The target is a thioesterase superfamily protein from Verminephrobacter eiseniae.

Target sequence: MIQRSTTNWLVSYADTDAGGVVYHGRYIEQAERSRQQLLLDAELSFSALEREYDCLLVVHAIDASYEHPAFLGQKLHVSCAIRQLREAYSVWETRIEHGQVHLCSVAAKMVCLAAHGKNLRTMPDELFQRLSKHPFLPL

Starting minibinder: HRRVYVFRVRVGDYGVKITIDLGKHTVRYDFFGSDDFGDPFKFFLENRRFFDFRLDDFVFYLFPR

This is the structural model for those sequences.
């Protein structure tokens, strides 16, 4: 069973257009926040990755699926899990739901940059092993 | 007829290729311009208003009916 890191998002005026419909970019921003929360739930942080593993995780690409709009005043459930973990990249999936209705999924392809030199690198073995054993990783 | 739209948005050294598939209700974002210590995704988030103008034209069509 895949465990997901979960947060809530109360849709406000800052998130919506004049018609009360959420901007597409707010889903992307909430997905970024959900990835940070997953790291925190795993007792990690972006600064710890840089400092301890010489790894800056950056987004290479995003595939988003927009199934239903979200509206002003809704309380949304935002969850994140690592869908794929490879040495050269990982795929982090965020699901955004209202009640039991799936509204949007955001799949972010993440790559590691060396903190020194900012060169593309593979994920350090210790970090890879730590993430591989975490319950947020699907089979 | 046409259900797939592709456009590139560039601001300075950073940009994103945005592929909208209206038939699948999906959007793919490919970020570029990360050489010389940049983070094009962070730049996209900080400046999303320049990119939102491109997608607002499709807001009525992104979601299934």

All structures and binding changes here are computed predictions, not laboratory measurements.

## Step 1: L45Q + D56E

Problem: Does the L45Q + D56E variant gain or lose predicted affinity relative to its parent, the starting design?

Solution: It loses a great deal, and no reliable pose emerges. In the parent, binder Leu45 rests against the target's helical Glu29 and Glu32, while Asp56 only grazes target Tyr23. Polar glutamine may pack less well than leucine, but either substitution could be responsible.

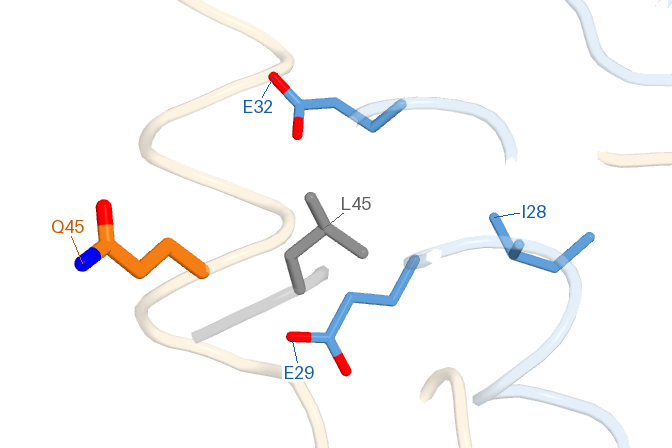
L45Q beside target Ile28, Glu29 and Glu32, with the old side chain gray, the new one orange and target residues blue. Throughout, dashed lines are the polar contacts of just the one model drawn; the text goes by what most predictions agree on, which may be fewer bonds.

## Step 2: R28L + F63V

Problem: How would you describe the predicted impact of R28L + F63V on binding?

Solution: Strongly negative, with no dependable placement. Binder Arg28 forms a salt bridge with target Asp63, which leucine cannot make. Binder Phe63 spreads over target Tyr66, Glu67, His68 and Pro69, a surface the smaller valine probably cannot cover. Both losses may matter.

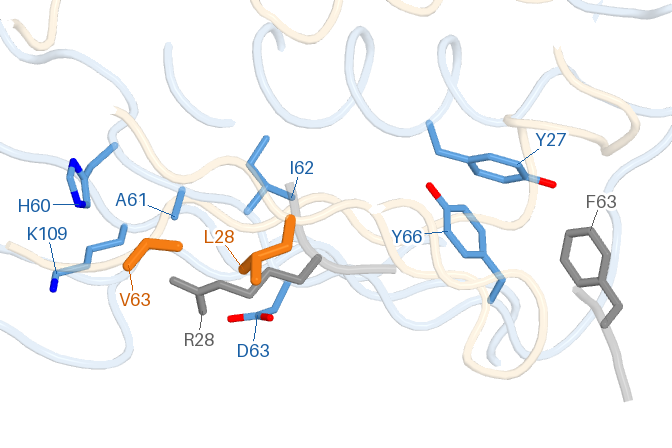
R28L + F63V overlaid on the parent's pose, near target Asp63, Tyr27 and Tyr66.

## Step 3: F41Q + L62D

Problem: Suppose F41Q + L62D is introduced. What happens to predicted binding?

Solution: It falls sharply, and the pose becomes uncertain. Phe41, on the binder's first helix, packs against target Ile28, Glu32, Val59 and Ile62, a mostly nonpolar patch that likely suits glutamine poorly. Binder Leu62 only brushes target Tyr66, though aspartate there could unsettle the second helix.

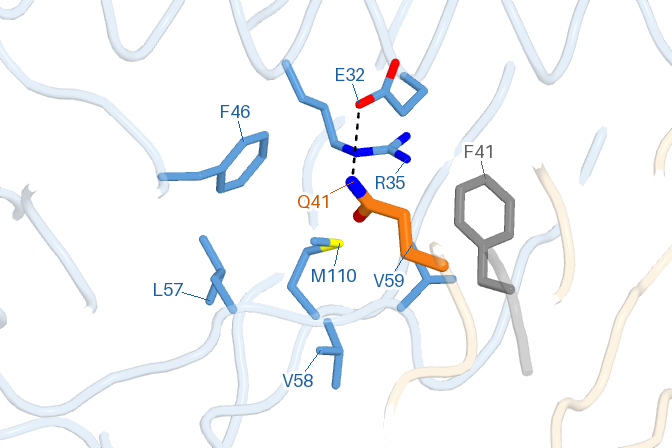
F41Q with target Glu32, Arg35 and Val59.

## Step 4: Y29L + P64A

Problem: Relative to the parent, would Y29L + P64A be expected to raise or lower binding?

Solution: Lower it, most likely. On the binder's third strand, Leu29 keeps tyrosine's packing against target Ile28 and Ile62 and its backbone hydrogen bond to Ile62. It loses the hydrogen bonds to target His24 and Tyr66, along with the His24 packing. Binder Ala64 also touches target Glu67 more lightly than proline does, so the cost may be shared.

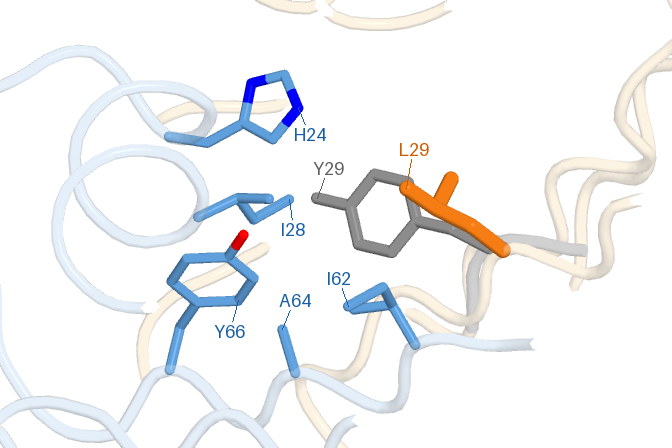
Y29L among target His24, Ile28, Ile62 and Tyr66.

## Step 5: F37L + F41M

Problem: Tell me whether F37L + F41M gains or loses predicted affinity.

Solution: It loses affinity. Binder position 37 has no lasting target contact with either residue. Met41 still meets target Glu32, Val59 and Ile62 but misses Ile28, suggesting that a flexible chain fills this site less well than a ring. New contacts, from binder Pro40 to target Val58 and binder Asp56 to target Tyr23, do not compensate.

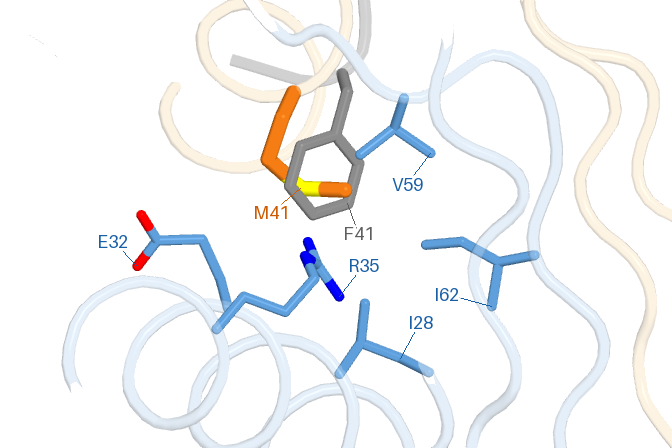
F41M with target Ile28, Glu32, Val59 and Ile62.

## Step 6: K42R

Problem: What impact is K42R expected to have on binding?

Solution: Negligible, most likely. The substitution preserves a positive charge on the binder's first helix, and neither side chain holds a contact with the target. The starting design remains the parent.

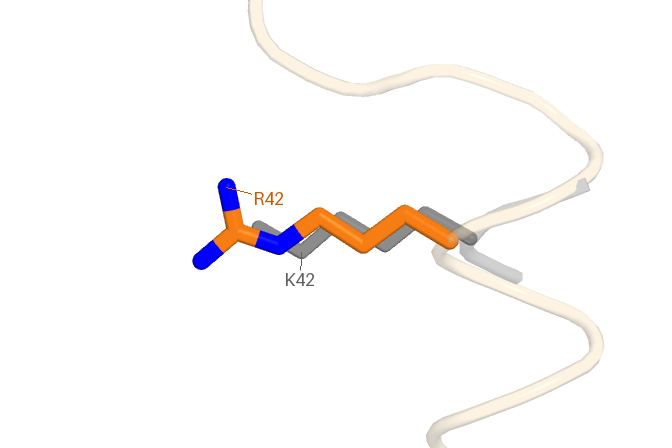
K42R, with no target residue close enough to draw.

## Step 7: Y29K + F63W

Problem: With Y29K + F63W in place, what happens to predicted binding?

Solution: It drops steeply, leaving no trustworthy pose. Lysine brings a charge to where binder Tyr29 lies against target Ile28 and Ile62. Tryptophan may be too bulky for the place of binder Phe63, along target Tyr66 to Pro69. Their effects cannot be separated.

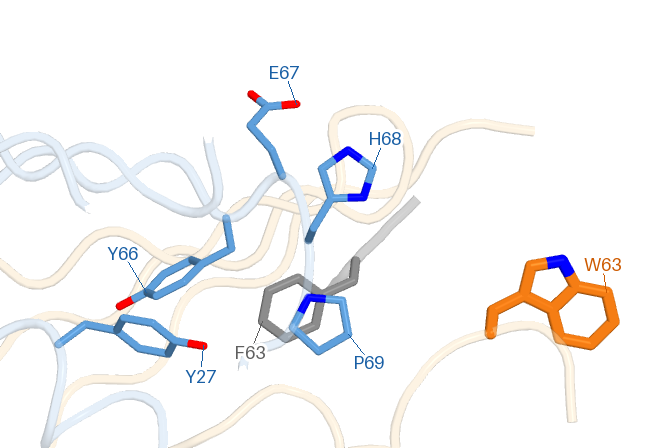
F63W overlaid on the parent's pose, beside target Tyr27 and Tyr66 to Pro69.

## Step 8: F31H + L62F

Problem: Would F31H + L62F be expected to raise or lower binding?

Solution: Lower it greatly, with no convincing pose. Binder Phe31 makes a backbone hydrogen bond to target His60 and lays its ring on target Val59 and Ile62. Histidine is probably too polar for those neighbours, although the larger residue at binder position 62 could also interfere.

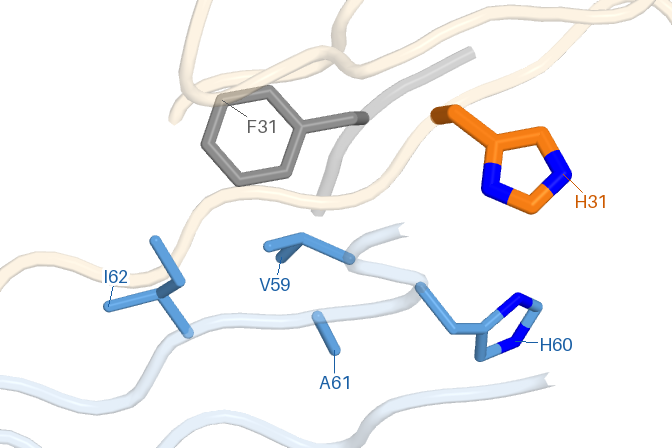
F31H beside the target strand from Val59 to Ile62.

## Step 9: H25Y + F41Y

Problem: Does H25Y + F41Y gain or lose affinity in the prediction?

Solution: It loses affinity. Binder position 25 keeps its backbone hydrogen bond to target Tyr66. Tyr41 retains phenylalanine's packing and adds a hydrogen bond to target Arg35. However, binder Tyr29 stops packing on target His24, and binder Phe63 leaves target Glu67. The extra hydroxyl may shift the fit, though H25Y could too.

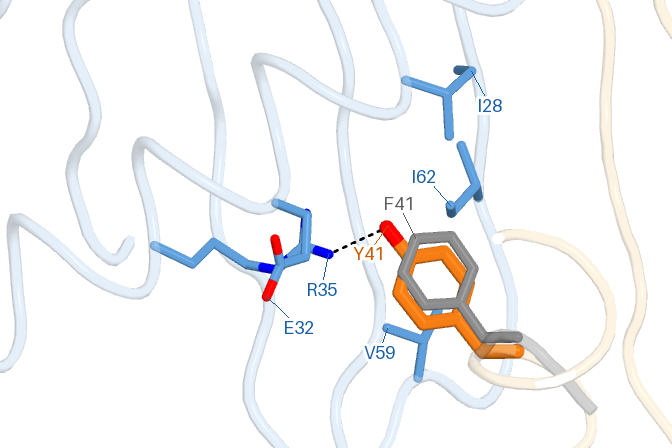
F41Y with target Ile28, Glu32, Arg35, Val59 and Ile62.

## Step 10: F31D + R48E

Problem: How would you describe the modelled effect of F31D + R48E on binding?

Solution: Severely negative, and the binder cannot be placed with confidence. Binder Arg48 sits against target Arg26, so glutamate might seem a better partner. But Asp31 replaces the ring on target Val59 and Ile62 with a charge, which could outweigh any benefit. R48E alone is untested.

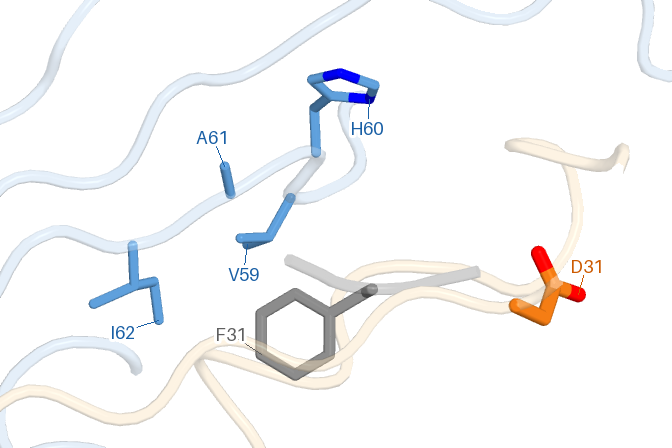
F31D overlaid on the parent's pose, beside target Val59 to Ile62.

## Step 11: F37R + R48Q

Problem: Say F37R + R48Q is introduced. What happens to predicted binding?

Solution: It increases greatly, and this variant becomes the parent. At the start of the binder's second helix, Arg48 holds a positive charge next to target Arg26. Neutral Gln48 removes that repulsion, hydrogen-bonds to Arg26 and packs against both it and target Gly25. This plausibly explains the gain, which comes even as binder Asp39 leaves target Val58. Position 37 still has no stable target contact, but an indirect contribution remains possible.

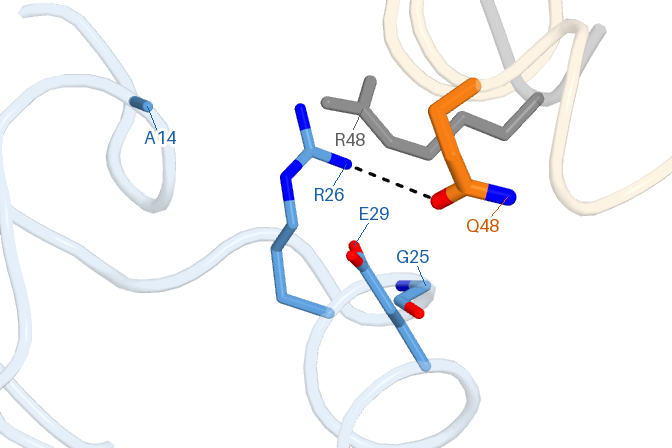
R48Q with target Gly25, Arg26 and Glu29.

## Step 12: D36L

Problem: Relative to the parent, should D36L raise or lower predicted binding?

Solution: Lower it, by a wide margin. Asp36, in a binder loop, lies against target Lys118, where a negative charge probably helps. Leucine gives that up and only skims target Leu113. The effects spread: binder Tyr29 loses its packing on target His24 and its hydrogen bond to target Tyr66, and binder Phe44 leaves target Ile28.

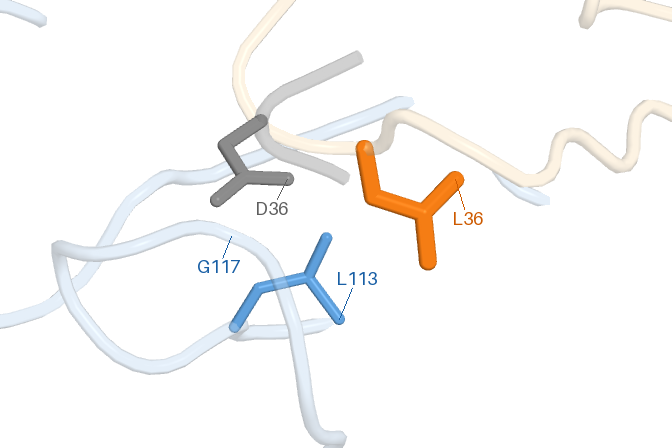
D36L near target Leu113 and Gly117, with the old binder overlaid on the new pose.

## Step 13: V59L

Problem: Tell me whether the V59L variant gains or loses predicted affinity.

Solution: It gains affinity and becomes the parent. On the binder's second helix, Val59 scarcely reaches target Asp17 and Val21. The longer leucine settles against the target loop of Val21, Val22 and Tyr23. This added nonpolar packing apparently outweighs the loss of the hydrogen bond from binder Tyr29 to target Tyr66.

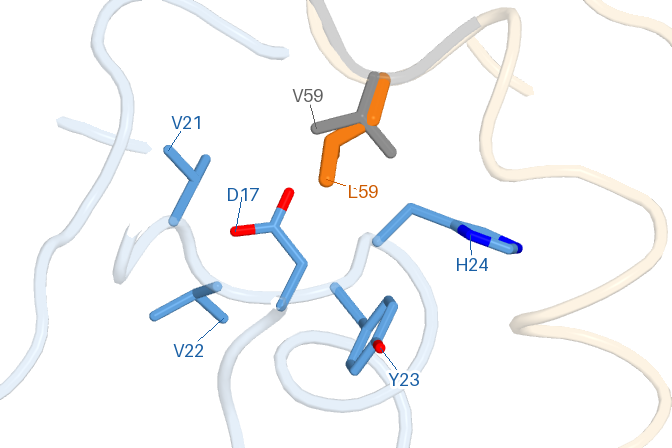
V59L with target Asp17, Val21, Val22 and Tyr23.

## Step 14: D39N

Problem: What is the predicted impact of D39N on binding?

Solution: Strongly negative, with no reliable pose. Binder Asp39 has no persistent target contact in the parent, so contacts do not explain this. Its charge might stabilize the start of the binder's first helix.

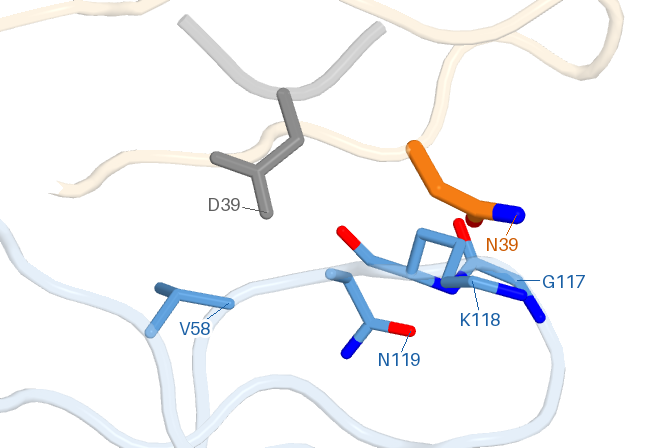
D39N overlaid on the parent's pose, near target Val58 and Lys118.

## Step 15: N47E + Q48P

Problem: If N47E + Q48P is introduced, what happens to predicted binding?

Solution: It decreases sharply, and no credible pose remains. Binder Asn47 makes no regular target contact, whereas Gln48 packs on target Gly25 and hydrogen-bonds to target Arg26. Proline cannot supply that side-chain bond and constrains the backbone, making it the likelier cause, though neither substitution is tested alone.

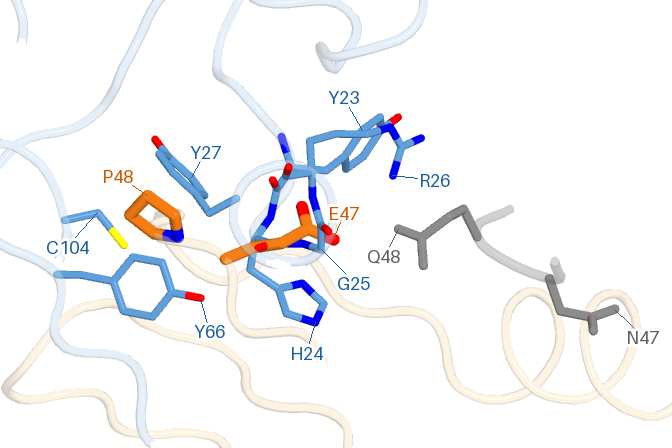
N47E + Q48P overlaid on the parent's pose, near target Tyr23 to Tyr27.

## Step 16: H25K + D52Y

Problem: Compared with the parent, would H25K + D52Y be expected to raise or lower binding?

Solution: Lower it substantially. Binder Lys25 preserves the backbone bond to target Tyr66. Binder Asp52 packs on target Tyr23 and forms a salt bridge with target Arg26, while tyrosine lies against target His24 and Gly25 instead. Binder Gln48 also loses its hydrogen bond to Arg26. Other contacts come and go, but losing both polar links to Arg26 probably matters most.

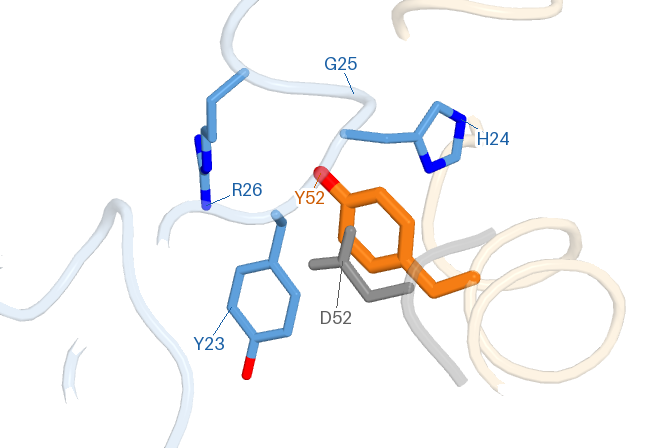
D52Y with target Tyr23, His24, Gly25 and Arg26.

## Step 17: D52Y + L55N

Problem: Does D52Y + L55N gain or lose predicted affinity?

Solution: It loses heavily. Binder Tyr52 keeps contact with target Tyr23, but the salt bridge is gone, and binder Gln48 trades target Arg26 for the backbone of Gly25. Binder Asn55 gives up leucine's packing on target His24, and binder Leu59 slips off Tyr23. Both D52Y variants fare badly, which points to Asp52, although each carries a second substitution.

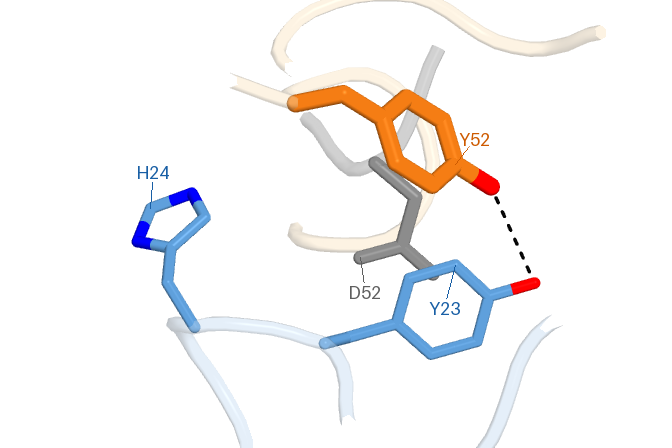
D52Y near target Tyr23 and His24, with the old binder overlaid on the new pose.

## What the target favors

The best design comes from step 13 and carries F37R + R48Q + V59L. It is predicted to bind far better than the start, with a confidently modelled interface.

Final sequence: HRRVYVFRVRVGDYGVKITIDLGKHTVRYDFFGSDDRGDPFKFFLENQRFFDFRLDDFLFYLFPR

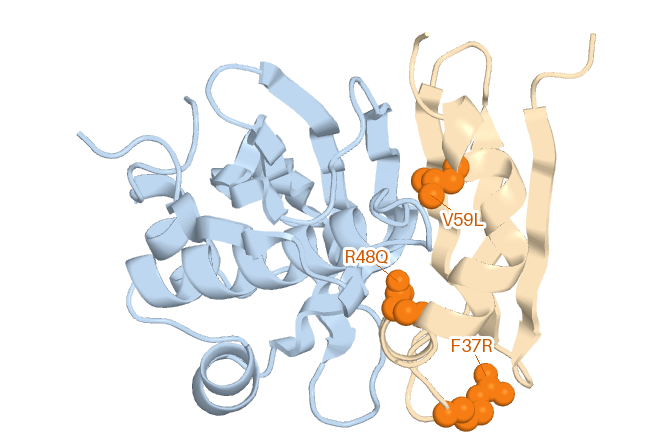
The final complex, with the target pale blue, the binder pale orange and side chains that differ from the start as orange spheres.

The predictions favor a binder strand, residues 25 to 31, paired through its backbone with target His60 to Tyr66. Along it, binder Arg28 offers a positive charge to target Asp63, and Tyr29 hydrogen-bonds to target His24. Binder Tyr29, Phe31 and Phe41 cover the nonpolar patch of target Ile28, Val59 and Ile62, while Phe63 lies by target Tyr66 and Pro69. Every variant replacing one of these rings fares worse, though always with a second substitution.

From the binder's second helix, the predictions favor neutral, hydrogen-bonding Gln48 and acidic Asp52 facing target Arg26, Leu55 against target His24, and leucine at 59 to reach target Val21 to Tyr23. They also favor keeping the binder's loop aspartates, 36 and 39. They appear to disfavor a positive charge beside target Arg26, proline at binder position 48, and polar or charged replacements on the nonpolar patch.